# Mutating a minibinder against the MPN domain of SP_1088

The target is the MPN domain of the UPF0758 protein SP_1088 from Streptococcus pneumoniae serotype 4.

Target sequence: SILSSQKLAKKMQQELGDKKQEHLVALYLNTQNQIIHQQTIFIGSVTRSIAEPREILHYAIKHMATSLILVHNHPSGAVAPSQNDDHVTKLVKEACELMGIVLLDHLIVSHSNYFSYREKTDL

Starting binder sequence: MNKEEKKKKEEIYDKYEEDLDVMFPNLKEILKRDDNGEISKKEADEKLEELAEDNREARRKLEEELEKLE

All structures and effects on binding here are computed, not measured, and reflect how a structure prediction model judges the interface.

## Y16F

This mutation removes the hydroxyl from Tyr16 in the binder's first helix. The starting design, which serves as the baseline, cannot be placed reliably on the target, so Tyr16 has no assignable contacts. The variant is predicted to bind worse. Its placement is also uncertain, leaving the decline unexplained.

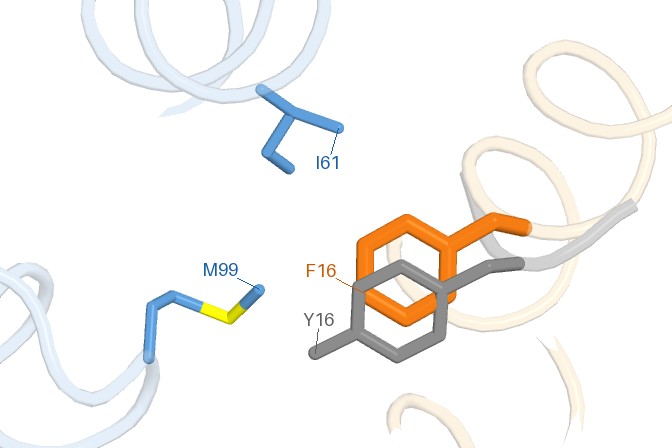
Y16F is shown with target Ile61 and Met99, with the old side chain in gray, the new one in orange and target residues in blue. These views use one predicted model apiece and draw its polar contacts as dashes; a bond that most other predictions lack is treated as absent in the text.

## D35P

Proline replaces binder Asp35, a helix 1 residue with no established partner. Predicted affinity is compromised. No dependable binding mode emerges, but proline lacks a backbone amide hydrogen and may disturb the helix.

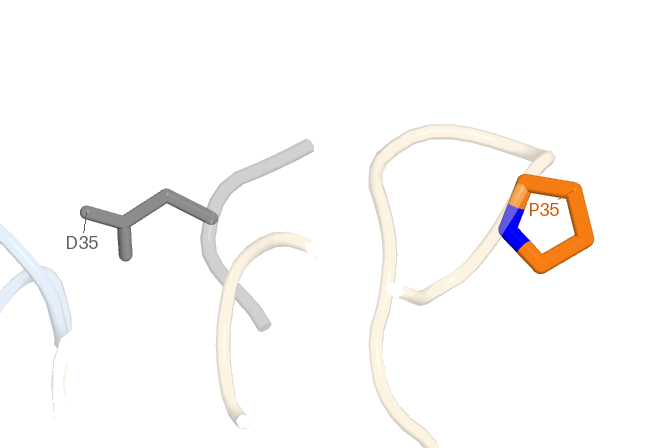
D35P is shown with the old binder laid onto the new pose and no target residue near enough to draw.

## N55D

In binder helix 2, Asn55, whose contacts are likewise undefined, trades its neutral amide for a carboxylate. The modelled grip on the target loosens. The complex remains too uncertain to show why, and the starting design stays the baseline.

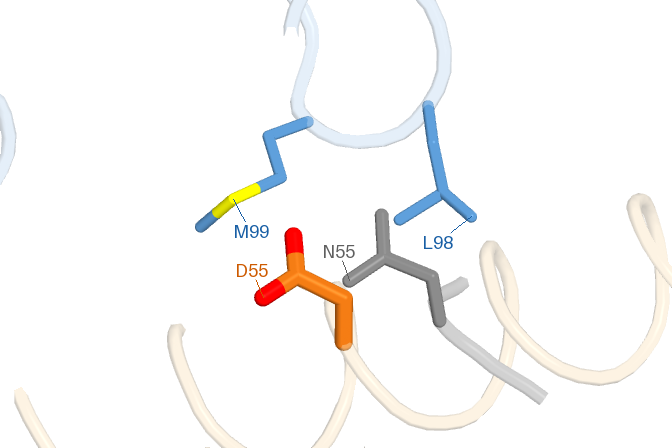
N55D is shown with target Leu98 and Met99.

## L31F

Binder Leu31, in helix 1 and without assignable contacts, becomes a larger, aromatic phenylalanine. The computed binding call is a loss. The ring may be harder to accommodate, although there is no trustworthy pose to confirm this.

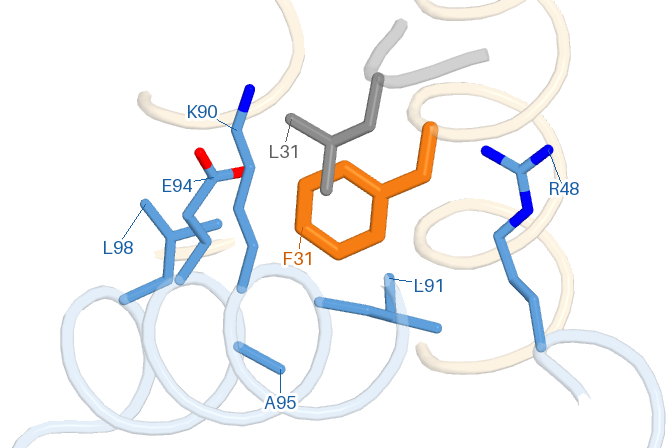
L31F is shown with target Arg48, Lys90, Leu91, Glu94, Ala95 and Leu98.

## F24L

Leucine replaces Phe24 in binder helix 1, another residue with no defined partner. The predicted effect is a tighter hold on the target.

The binder now adopts a well-defined pose, with Leu24 resting against target Arg54 and Leu57. A smaller aliphatic side chain probably fits the target leucine and the hydrocarbon stem of the arginine better than a rigid ring does, letting the surrounding helix settle. F24L becomes the baseline.

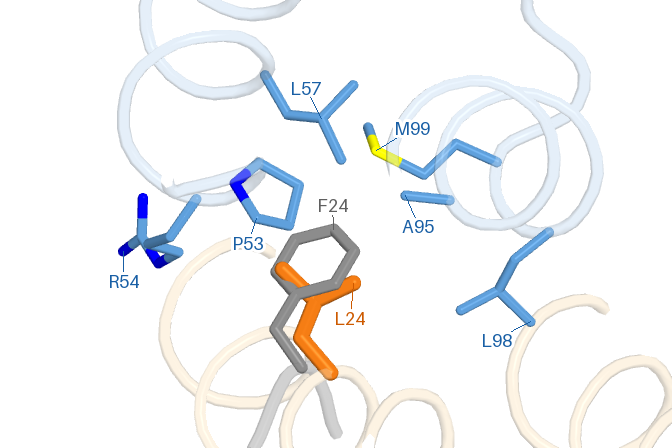
F24L is shown with target Pro53, Arg54, Leu57, Ala95, Leu98 and Met99.

## E17D/N55H

In the baseline, Glu17 of binder helix 1 forms a salt bridge with target Arg54, hydrogen-bonds to His58 and lies against Arg54 and Ile61. Binder Asn55 touches target Leu98 and hydrogen-bonds to its backbone. With the former shortened to aspartate and the latter changed to histidine, the interface is predicted to bind worse.

The pose becomes uncertain. Aspartate may fall short of its partners, or histidine may spoil the backbone hydrogen bond, but the paired mutations cannot be separated.

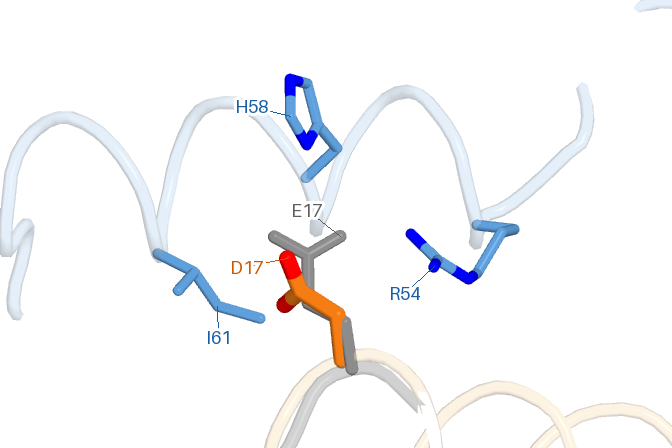
E17D is shown with target Arg54, His58 and Ile61, with the variant laid onto the earlier design's pose.

## D35E

Binder Asp35, which now forms a salt bridge with target Lys90, is lengthened by one methylene group. Predicted affinity is essentially unaltered.

Glu35 instead pairs with target Arg48 and hydrogen-bonds to His87, while binder Lys28 gains contact with target Pro53. One set of polar interactions apparently substitutes for another of similar worth. The baseline keeps Asp35.

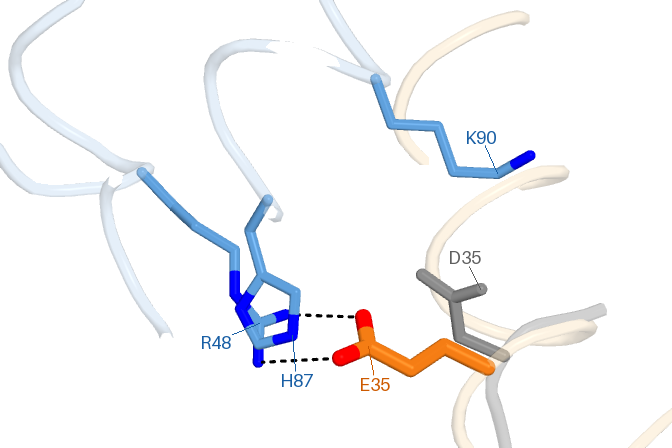
D35E is shown with target Arg48, His87 and Lys90.

## E17Q/N55L

Glutamine removes the charge that binder Glu17 offers target Arg54, and leucine removes the amide that binder Asn55 offers the backbone of target Leu98. The modelled grip loosens greatly.

The binder no longer has a reliable placement. Losing the salt bridge, the hydrogen bond or both could account for this, and neither mutation can be blamed alone.

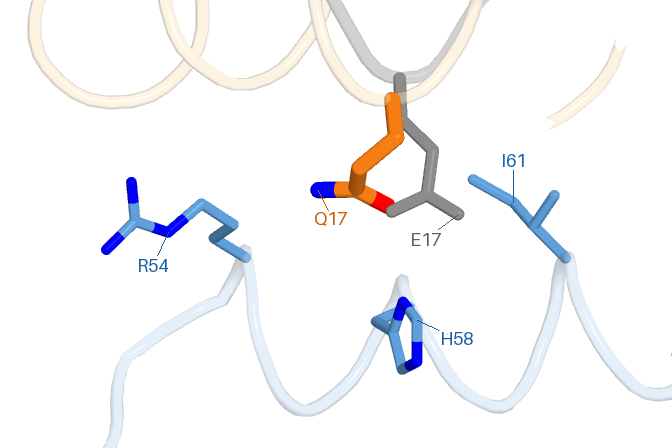
E17Q is shown with target Arg54, His58 and Ile61.

## Y16F/D21L

Both mutations make binder helix 1 less polar. Tyr16 lies against target Ile61 and Met99, while Asp21 forms a salt bridge with target Arg54. The computed binding call is a loss.

No new contacts can be assigned with confidence. Removing the acid beside Arg54 is a plausible cause, but Y16F alone also fares worse in the starting design and may contribute.

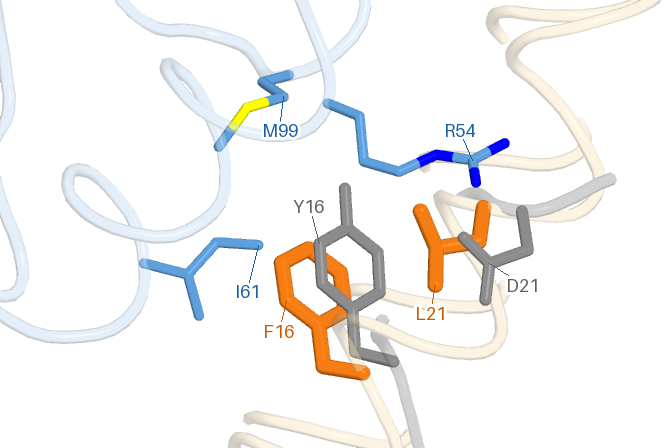
Y16F/D21L is shown with target Arg54, Ile61 and Met99.

## L27F

Leu27 in binder helix 1 sits against Glu94 and Ala95 on a target helix. Changing it to phenylalanine gives a much looser predicted hold.

The defined pose is lost. Alanine's small side chain allows helices to approach closely, so a bulky ring facing it may push them apart.

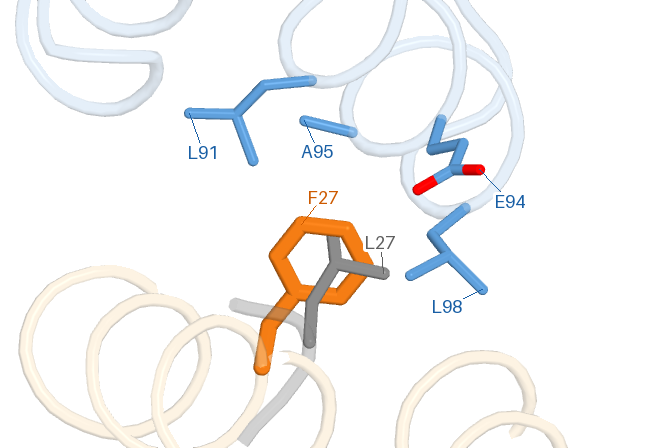
L27F is shown with target Leu91, Glu94, Ala95 and Leu98.

## L27P

The same binder leucine, facing target Glu94 and Ala95, becomes proline. This variant is predicted to bind far worse.

Again the complex is poorly defined. Proline probably distorts the helix as well as removing leucine's packing. Together, the substitutions suggest that this position needs a helix-friendly side chain of moderate size.

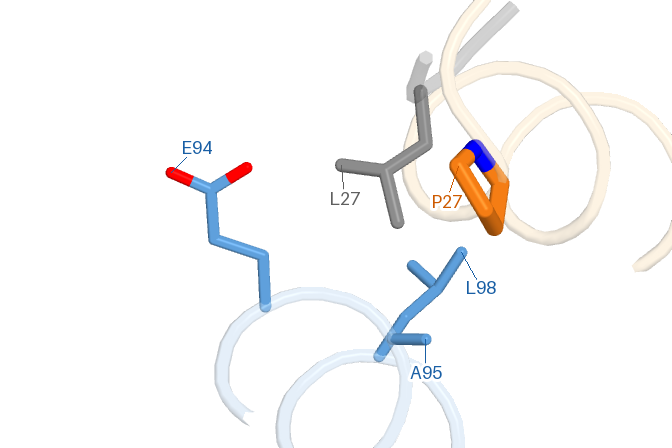
L27P is shown with target Glu94, Ala95 and Leu98.

## L24H

Histidine replaces binder Leu24, which contacts target Arg54 and Leu57. Predicted affinity is severely compromised.

Like phenylalanine at this position, histidine yields no dependable pose. Both have flat, rigid rings, suggesting that shape matters here, and histidine's polarity may add a penalty for burial.

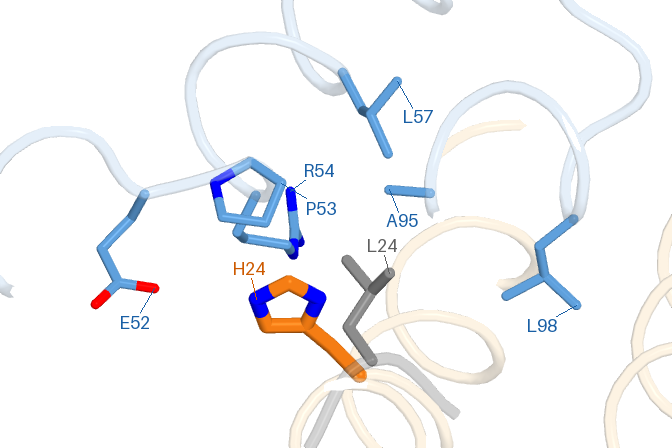
L24H is shown with target Glu52, Pro53, Arg54, Leu57, Ala95 and Leu98, with the variant laid onto the earlier design's pose.

## D21T

Binder Asp21, the charge partner of target Arg54, becomes a neutral threonine. The modelled grip loosens.

The binder's placement turns uncertain. This single mutation supports a role for the salt bridge, although threonine's branching near the backbone may also suit the helix poorly. The baseline still carries only F24L.

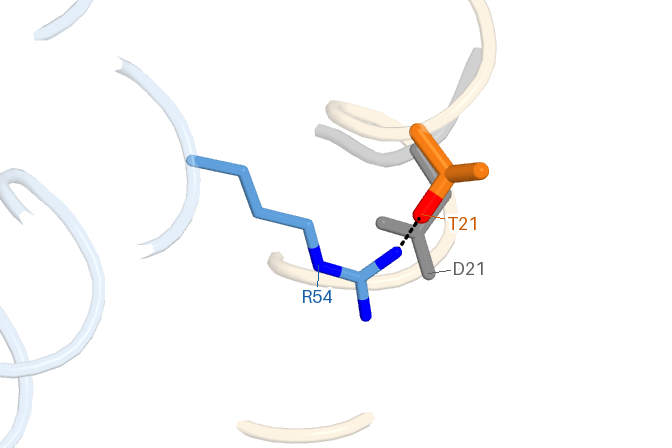
D21T is shown with target Arg54.

## L62F

Leu62 in binder helix 2 makes no consistent contact with the target. On replacing it with phenylalanine, the computed binding call is a gain.

Phe62 has no persistent partner either, but contacts shift elsewhere. Binder Leu20 now meets target Arg54, binder Lys28 meets target Pro53, and binder Asn55 meets target Met99, while binder Glu17 loses touch with target Ile61. The benefit seems indirect, perhaps through a small adjustment in how the helices sit. F24L/L62F becomes the baseline.

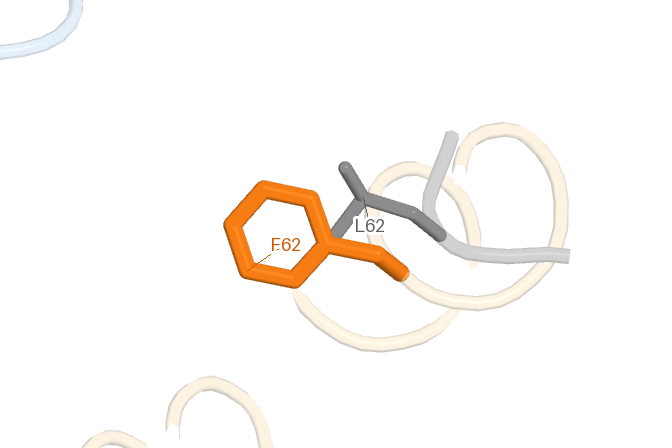
L62F is shown with no target residue near enough to draw.

## D21W

A large tryptophan replaces binder Asp21, which still pairs with target Arg54. The interface is predicted to bind worse.

Trp21 lies across target Arg54, Leu57 and His58, and binder Met23 reaches target Leu98. However, the position 21 salt bridge disappears, binder Tyr16 parts from target Met99, and binder Glu17 loses its packing and backbone hydrogen bond with Arg54. The added hydrophobic surface apparently cannot repay these losses. As with leucine and threonine, the result is consistent with a preference for an acid here.

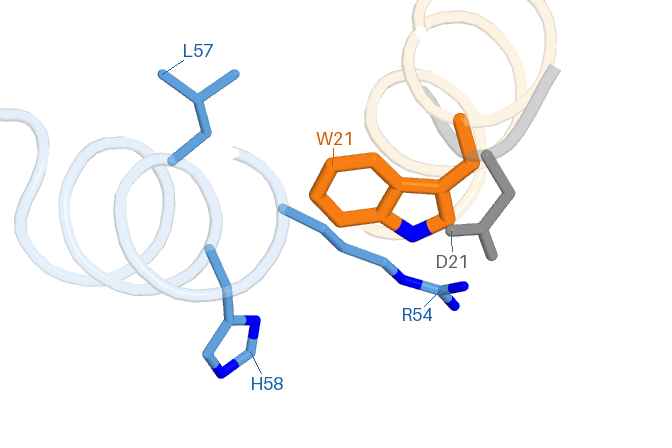
D21W is shown with target Arg54, Leu57 and His58.

## N26E/L48K

Asn26 in binder helix 1, which has no regular target contact, becomes glutamate. Leu48 in binder helix 2, which only grazes target Glu94, becomes lysine. Predicted affinity is greatly improved.

Lys48 forms a salt bridge with Glu94, and binder Leu27 extends its packing to target Leu98, while Glu26 finds no lasting partner on the target. Matching the target's acid with a positive charge is the most evident explanation, but neither mutation is tested alone. Both are carried forward.

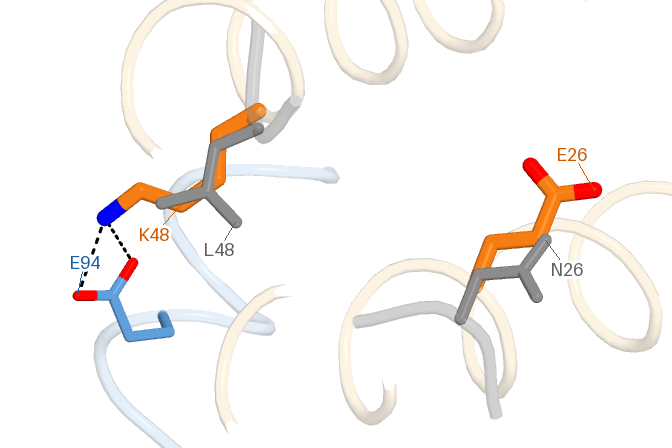
N26E/L48K is shown with target Glu94.

## The final design

The best design overall is F24L/N26E/L48K/L62F. It has a confidently modelled interface and is predicted to bind far better than the starting design.

Final sequence: MNKEEKKKKEEIYDKYEEDLDVMLPELKEILKRDDNGEISKKEADEKKEELAEDNREARRKFEEELEKLE

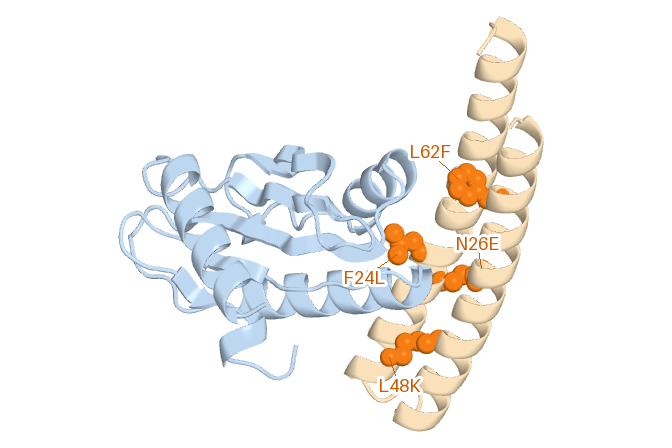
The whole final complex is shown with the target in pale blue, the binder in pale orange and the side chains that differ from the start as orange spheres.

## What this target wants from a binder

The predictions favor a hydrophobic stripe along binder helix 1. Tyr13 and Tyr16 cover target Ile61, and Leu20 meets target Arg54, Leu57 and Met99. Leu24 fits against target Pro53, Arg54 and Leu57, Leu27 against target Glu94, Ala95 and Leu98, and Leu31 against target Glu94. From binder helix 2, Leu51 touches target Leu98, Asn55 hydrogen-bonds to that residue's backbone, and Phe62 reaches target Met64 in the final model. Binder positions 13, 20 and 51 are never mutated, so their roles rest on modelled contacts alone.

Around this stripe, the predictions favor complementary charges: binder Glu17 and Asp21 for target Arg54, and binder Lys48 for target Glu94. Binder Lys28, also untested, pairs with target Glu52. Binder Asp35 pairs with target Lys90, although glutamate serves about as well through other partners.

The predictions disfavor rings at binder positions 24 and 27, proline at 27, and replacing Asp21 with a neutral residue, even one that adds packing. Altering Glu17 and Asn55 together is also unfavorable. Y16F, L31F, D35P and N55D each fare worse too, though they are tested singly only in the uncertainly placed starting design.